Side-chain swaps in a minibinder against a DUF86 protein

The target is a bacterial DUF86 domain-containing protein.

Target sequence: MKDDRLYAVHVRESIEKIESYTREGKKTFLADSKTQDAVVRNLQILAESSKRLSDGLKARHAQIDWSSIAGFRNVAVHEYLGIDLGQIWDIVERDLPPLKKAIADILKQLGVT

Starting binder sequence: SFDEEVERRAGKLSPKDAREAKRLKAKVDEALDKIDKAGDPKKLFAYIEELAAALNRLGDYLAEKEEERRRQ

Co-folded model of the target and the binder:
Amino acid sequence: MKDDRLYAVHVRESIEKIESYTREGKKTFLADSKTQDAVVRNLQILAESSKRLSDGLKARHAQIDWSSIAGFRNVAVHEYLGIDLGQIWDIVERDLPPLKKAIADILKQLGVT
Amino acid sequence: SFDEEVERRAGKLSPKDAREAKRLKAKVDEALDKIDKAGDPKKLFAYIEELAAALNRLGDYLAEKEEERRRQ
Repeated sequence: MKDDRLYAVHVRESIEKIESYTREGKKTFLADSKTQDAVVRNLQILAESSKRLSDGLKARHAQIDWSSIAGFRNVAVHEYLGIDLGQIWDIVERDLPPLKKAIADILKQLGVT
Repeated sequence: SFDEEVERRAGKLSPKDAREAKRLKAKVDEALDKIDKAGDPKKLFAYIEELAAALNRLGDYLAEKEEERRRQ
């Protein structure tokens, strides 16, 4: 049985951590391997938690490409070894803000503050 | 793919170093399998940490051995 509240909270927390780590922008992110590791780890948490959200919940939020979100695990694992930090930054900049908005709506609907 | 990238990089190393890279890669595969089979959130997130550690060890090893070859 999937626990949408728990996994949605973890998605929100992972996004907030990534935002905190990337607050100083792309140039700083590209120069700091410790920050890069932290972002990649949280992308993995985000991807695995999103994969475990129920199909019904995902269907109600179809504006999000959930298969692409689940695929962040593979991007993170592959890019970590060969590191294309520009692709990781593009995910942070382009994909996380709409997901954060959707997750906030999801958590409100599930009764989580 | 991840598997192909590791094999490509390990294939440029000595047989000894390639064997160690493959051992470290097996630790990545073990962590991925645990993640896929995890049903409990606490176990899932512990296995994600295990994956991160395994990836760091493999990546650091490959980079170190590639740098050694480049210097020689």

Every structure and binding change here is a computational prediction, unconfirmed by measurement.

1. L44, on the binder's third helix, rests against target E48 and R52. Is L44S predicted to weaken binding? Yes, it is, so the starting binder remains the working design. No reliable bound arrangement emerges, probably because serine is too small and polar to cover the hydrocarbon stems of those charged side chains.

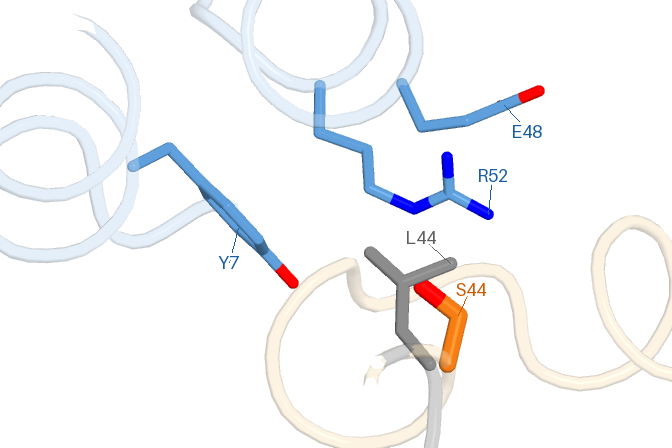
L44S laid onto the earlier pose, with the old side chain gray, the new one orange, and target Y7, E48 and R52 blue. Each close-up shows one of several predicted models, with close polar atoms joined by dashes; a bond that most other predictions lack is treated as absent in the text.

2. A38, in a binder loop, only grazes target R52. Does A38S improve or worsen predicted binding? It improves it, and the swap enters the working design. Serine also only grazes R52, so the contacts do not explain the gain.

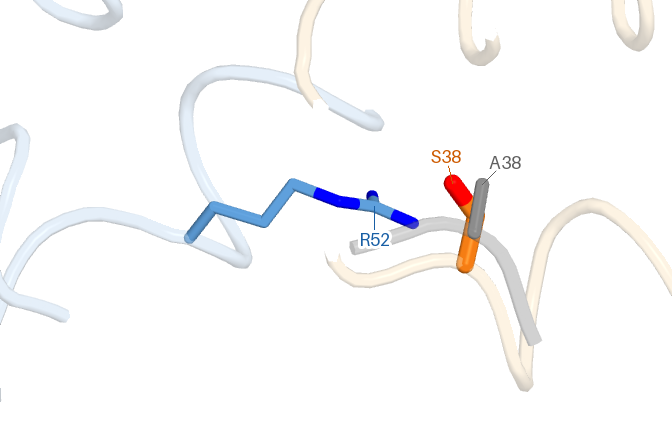
A38S beside target R52.

3. Binder I48 nestles against target Q44, I45 and E48, and binder N56 against target Y80, while binder K42 and D60 make no lasting contact. Is modelled binding tighter, looser or the same with K42E/I48D/N56R/D60F? Much looser, and the swaps are dropped. The binder has no dependable placement. Aspartate near the target's greasy I45 and acidic E48 is a plausible cause, though this round cannot isolate it.

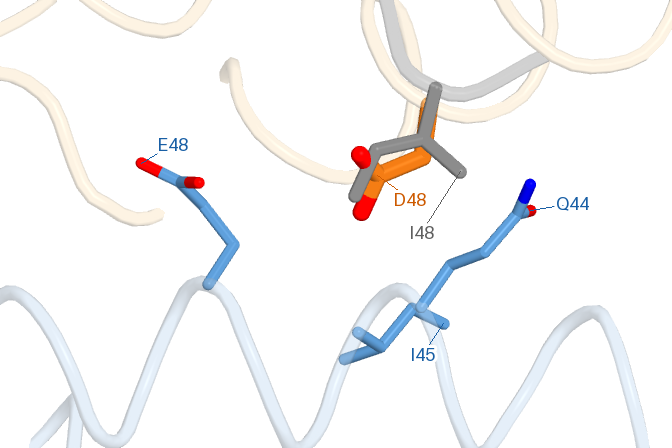
I48D with target Q44, I45 and E48.

4. S38A/I48L/A52E/N56D replaces binder I48 and N56 again, along with S38 and A52, which skim target R52 and Y80 respectively. Does it weaken predicted binding? Yes, greatly, and the working design stands. The binder docks differently: its A38 backbone hydrogen-bonds to target R41, L48 meets target Q44 and E48, and D56 pairs with target R52. Binder E52 forms salt bridges with target K51, R52 and R73 but lies near the like-charged E48. The new charge pairs apparently cannot repay the loss of the original fit.

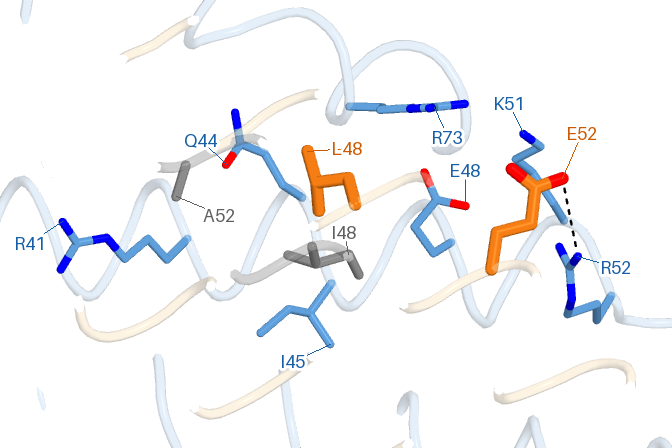
I48L/A52E with target R41, Q44, E48, K51, R52 and R73.

5. A52, midway along the binder's third helix, hardly reaches target Y80. Can you tell whether A52F improves or worsens computed binding? It worsens it sharply and is set aside. No convincing complex forms, which suggests that the ring fits poorly among its present neighbours.

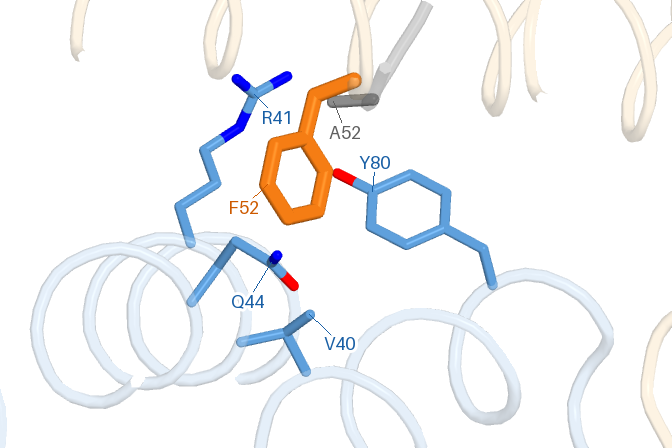
A52F with target V40, R41, Q44 and Y80.

6. L32, on the binder's second helix, leans on target R73. What is the predicted verdict on L32M: tighter, looser or the same? Far looser, so leucine stays. The binder's position becomes uncertain. Both residues are hydrophobic, so leucine's branched, less flexible shape may be what matters.

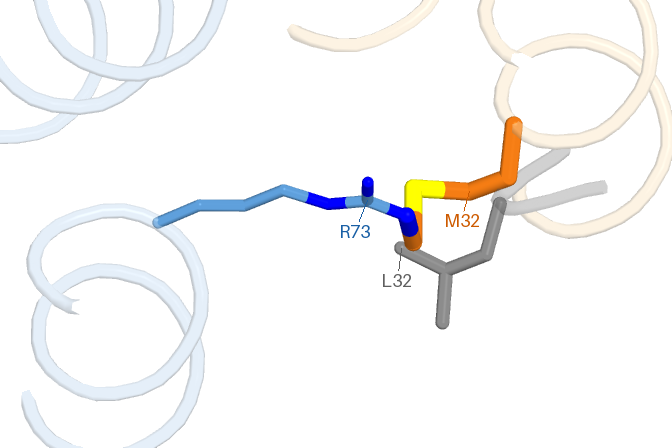
L32M beside target R73.

7. Binder L55 lies against target V77 and Y80. Is L55E expected to weaken binding? Yes, and it is discarded. The binder adopts another pose, with E55 touching target Y7 and hydrogen-bonding to target H10. A charge is probably unwelcome on the hydrophobic patch that leucine covers.

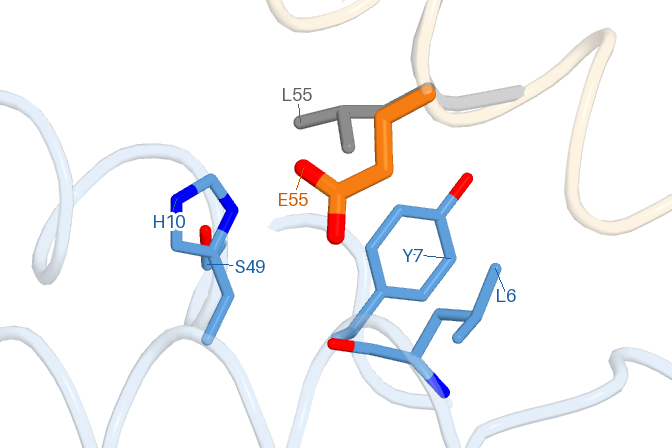
L55E with target L6, Y7, H10 and S49, the old binder laid onto the new pose.

8. Binder I35 touches target E48 and hydrogen-bonds through its backbone to target R52, which binder S38 grazes. Binder F45 covers target I45, and L55 covers target V77 and Y80. Does I35W/S38D/F45W/L55M improve or worsen modelled binding? It worsens it greatly, and nothing is kept. There is no trustworthy pose. Two tryptophans may overcrowd the interface, but any of the swaps could contribute.

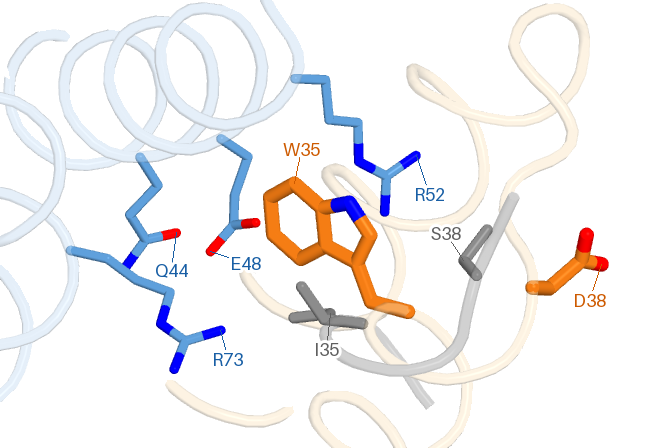
I35W/S38D with target Q44, E48, R52 and R73.

9. Binder I48 sits among target Q44, I45 and E48. With I48L alone, is predicted binding tighter, looser or the same? Much looser, and the swap is rejected. The binder finds no clear seat. Leucine merely moves a branch point, so the fit in this design seems very sensitive to shape.

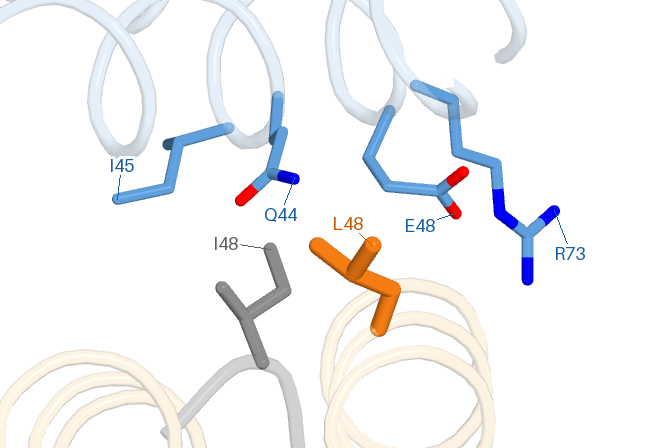
I48L with target Q44, I45, E48 and R73.

10. On the binder's first helix, F2 contacts target V77, H78 and L81, and E5 also touches L81. Binder D36 forms a salt bridge with target R73, and L55 covers target V77 and Y80. Does F2L/E5V/D36Q/L55V weaken computed binding? Yes, severely, leaving the working design unchanged. No reliable complex appears, perhaps because smaller side chains and a lost charge loosen several contacts at once.

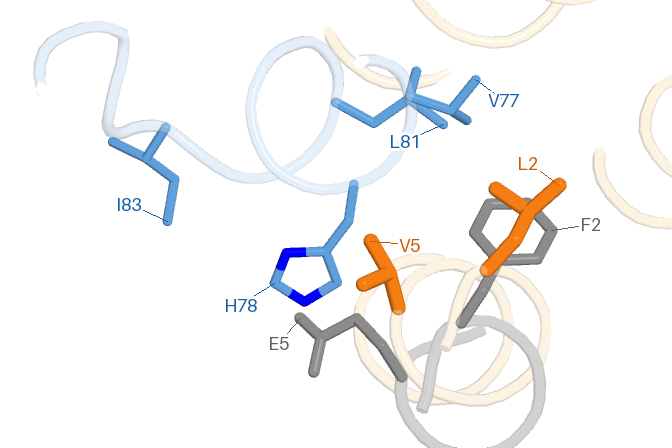
F2L/E5V with target V77, H78, L81 and I83.

11. Binder E5 touches target L81, whose backbone accepts a hydrogen bond from binder R9. Binder L44 meets target E48 and R52, and F45 meets target I45. Is E5Q/R9V/L44K/F45I predicted to improve or worsen binding? It worsens it markedly and is dropped. The docking is unresolved. Losing the hydrogen bond and placing lysine near target R52 could both hurt.

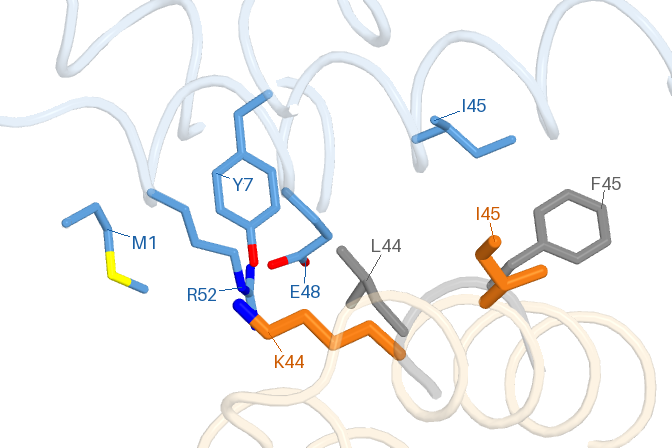
L44K/F45I laid onto the earlier pose, with target Y7, I45, E48 and R52.

12. R9M changes only the binder arginine that bonds to the backbone of target L81. Is modelled binding tighter, looser or the same? Far looser, so arginine stays. The binder shifts to a different pose, where M9 just brushes target D3. Methionine's side chain cannot donate a hydrogen bond, suggesting that this bond helps hold the first helix in place.

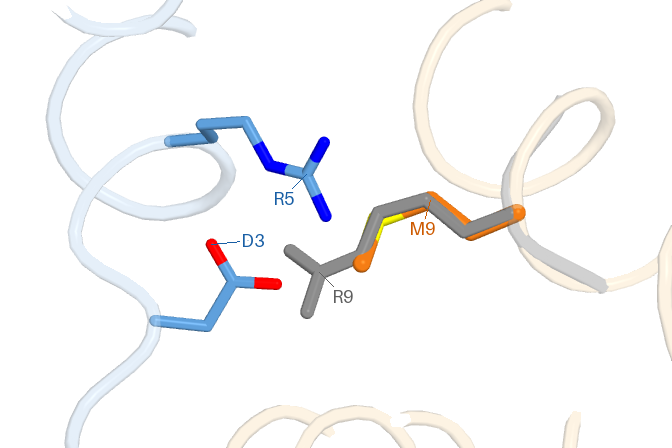
R9M with target D3 and R5, the old binder laid onto the new pose.

13. Binder N56 rests on target Y80. Does N56H weaken predicted binding? No, it strengthens it, and the swap joins the working design. Histidine keeps the Y80 contact and adds a hydrogen bond to target D37. Its polar ring seems well suited to a spot between an aromatic residue and an acid.

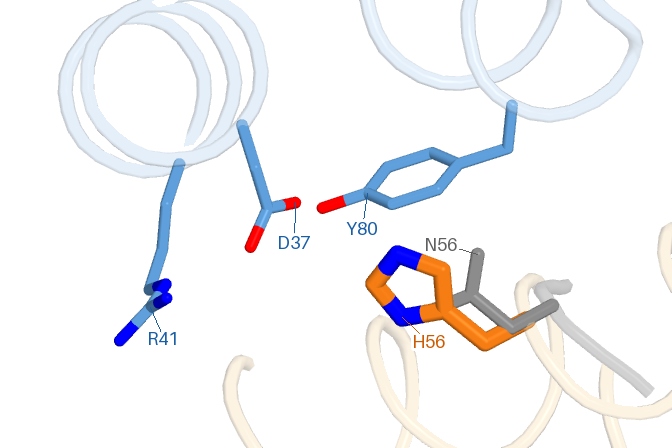
N56H with target D37, R41 and Y80.

14. Binder E5 touches target L81, and P41 touches target L6 and Y7. Binder I48 meets target Q44, I45 and E48, while A52 skims target Y80. Can you tell whether E5D/P41E/I48L/A52F improves or worsens computed binding? It improves it, and all four swaps are carried forward. D5 hydrogen-bonds to target H78 and touches I83, while E41 hydrogen-bonds to target H10 and touches L6. L48 rests on target I45, and F52 lies across target R41 and Q44. Elsewhere, binder S38 gains a hydrogen bond to target R52 and L51 reaches target Q44, while binder F2 loses its backbone bond to H78 and L44 leaves target E48. Since I48L and A52F each do badly alone, they may accommodate each other or depend on binder D5, E41 or H56.

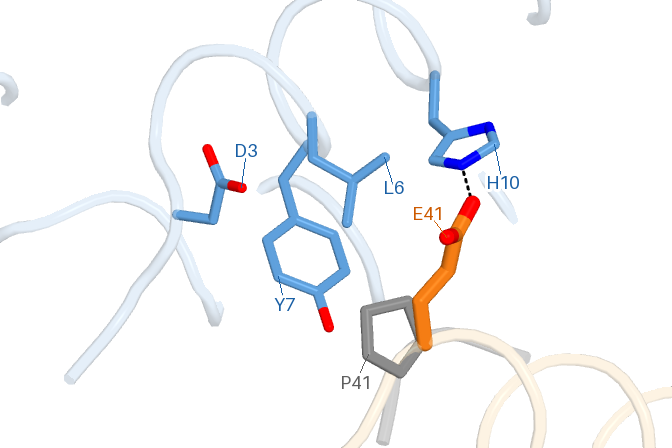
P41E with target D3, L6, Y7 and H10.

15. Binder L55 still covers target V77 and Y80. What is the predicted verdict on L55W: tighter, looser or the same? Looser, so leucine remains. Tryptophan keeps both partners and adds target V40, Q44 and A76, and binder H56 gains hydrogen bonds to target R41 and Y80. However, binder E49 loses its salt bridge to R41, and binder V6 parts from target L81. The extra bulk may displace contacts worth more than those it adds.

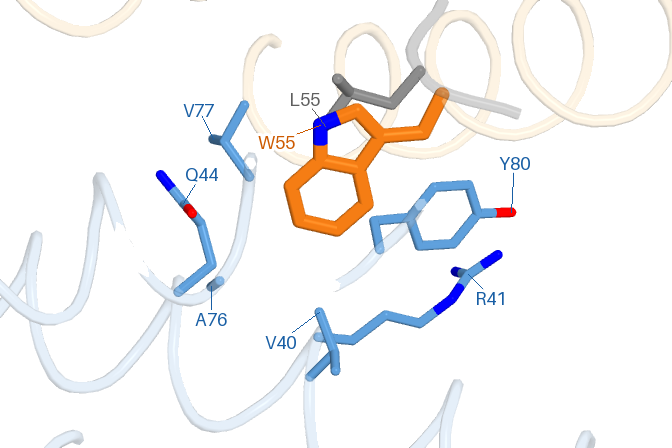
L55W with target V40, R41, Q44, A76, V77 and Y80.

16. Binder L44 now leans on target R52. Is L44P expected to weaken binding? Yes, drastically, and it is discarded. No credible pose remains. Proline lacks the backbone hydrogen used in helical bonding, so it may distort the third helix as well as remove leucine's packing.

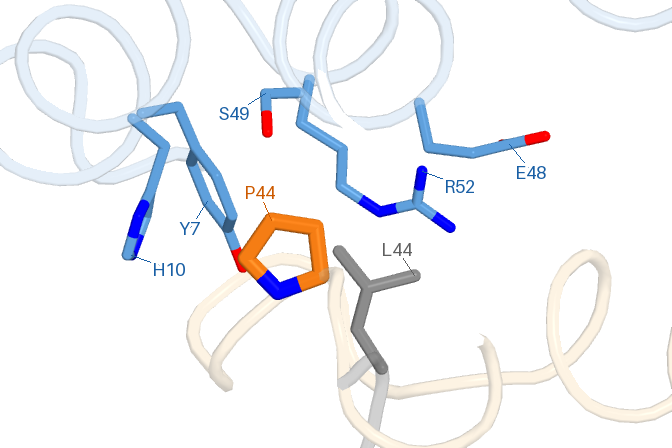
L44P laid onto the earlier pose, with target Y7, H10, E48, S49 and R52.

17. Binder S38 hydrogen-bonds to target R52. Does S38E improve or worsen modelled binding? Neither; it looks neutral, and serine stays. E38 bonds to R52 through its backbone, and binder E41 picks up target Y7. One hydrogen bond seems to stand in for another.

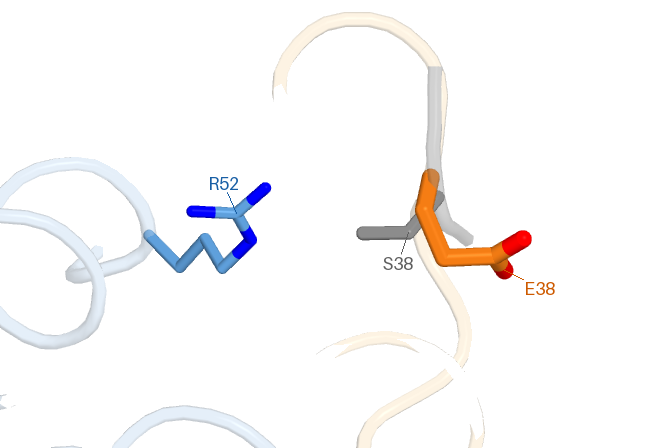
S38E beside target R52.

18. Binder L62 makes only glancing contact with target L81. With L62F, is predicted binding tighter, looser or the same? About the same, so the swap is not adopted. The ring settles against L81, and binder D5 packs against target H78. Extra contact at this edge apparently adds little.

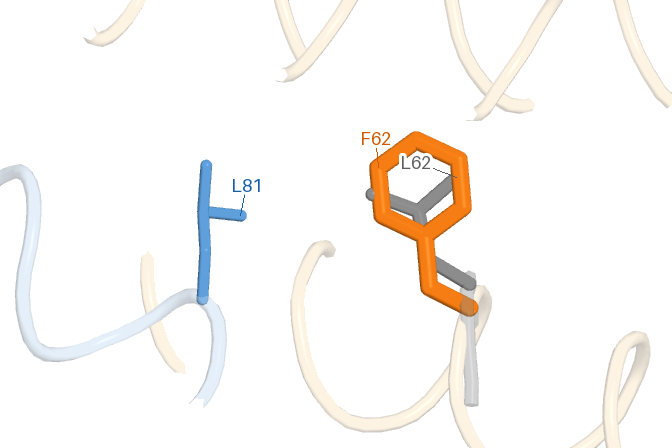
L62F beside target L81.

19. Binder E41 contacts target L6 and H10, L44 meets target R52, G59 grazes target Y80, and K12 has no regular partner. Does K12L/E41P/L44F/G59S weaken computed binding? No, binding looks unaffected, and the working design stands. F44 spreads over target Y7, H10, E48, S49 and R52, S59 hydrogen-bonds to the Y80 backbone, and L12 remains unengaged. P41 keeps L6 but gives up H10, and binder D36 loses a salt bridge to target K51. Gains and losses plausibly cancel.

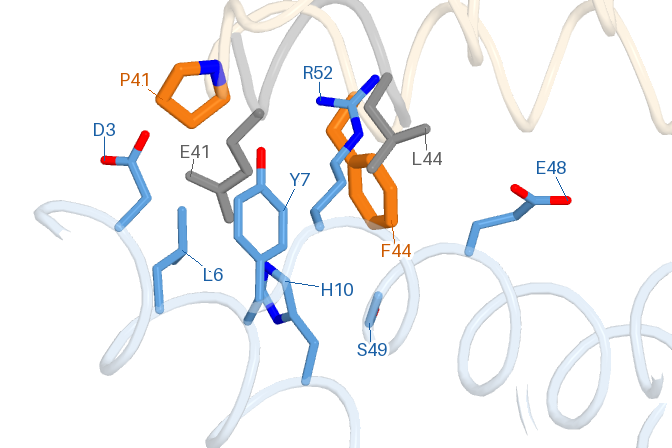
E41P/L44F with target L6, Y7, H10, E48, S49 and R52.

The best design comes from round 14. It carries E5D/A38S/P41E/I48L/A52F/N56H and is predicted to bind far better than the start, with a confidently modelled interface.

Final binder sequence: SFDEDVERRAGKLSPKDAREAKRLKAKVDEALDKIDKSGDEKKLFAYLEELFAALHRLGDYLAEKEEERRRQ

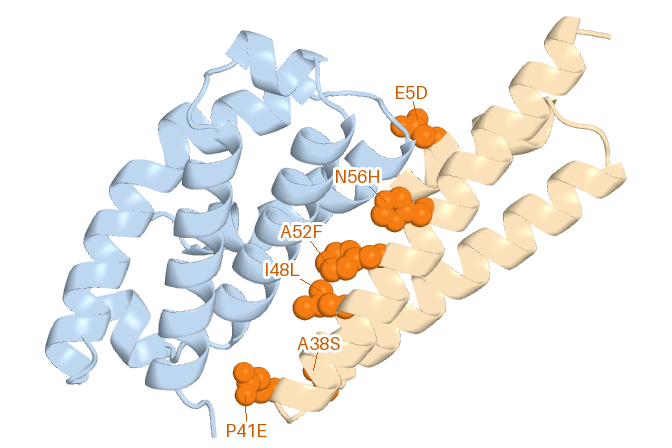
The final complex, with the target pale blue, the binder pale orange and side chains that differ from the start as orange spheres.

The predictions favor a hydrophobic stripe on the binder's third helix, made of L44, F45, L48, L51, F52 and L55, facing target R52, I45, Q44, R41, V77 and Y80. Binder position 55 does best with leucine among the residues tried, and position 44 appears to want a sizeable nonpolar side chain. L48 and F52 are favored only together and alongside D5, E41 and H56. Binder F2 and V6 extend the packing around target L81, while L32 and I35 cover target R73 and E48.

Around that core, the predictions favor well-placed polar groups. Single swaps support binder R9 at the backbone of target L81, H56 between target D37 and Y80, and S38 beside target R52. The bonds from binder D5 to target H78, E41 to target H10, D36 to target K51 and R73, and E49 to target R41 are present but not individually tested.

The predictions argue against serine or proline at binder position 44, glutamate or tryptophan at 55, and methionine at 9 or 32. They also give little reason to add contacts for their own sake, since a larger side chain can touch more of this target without improving modelled binding.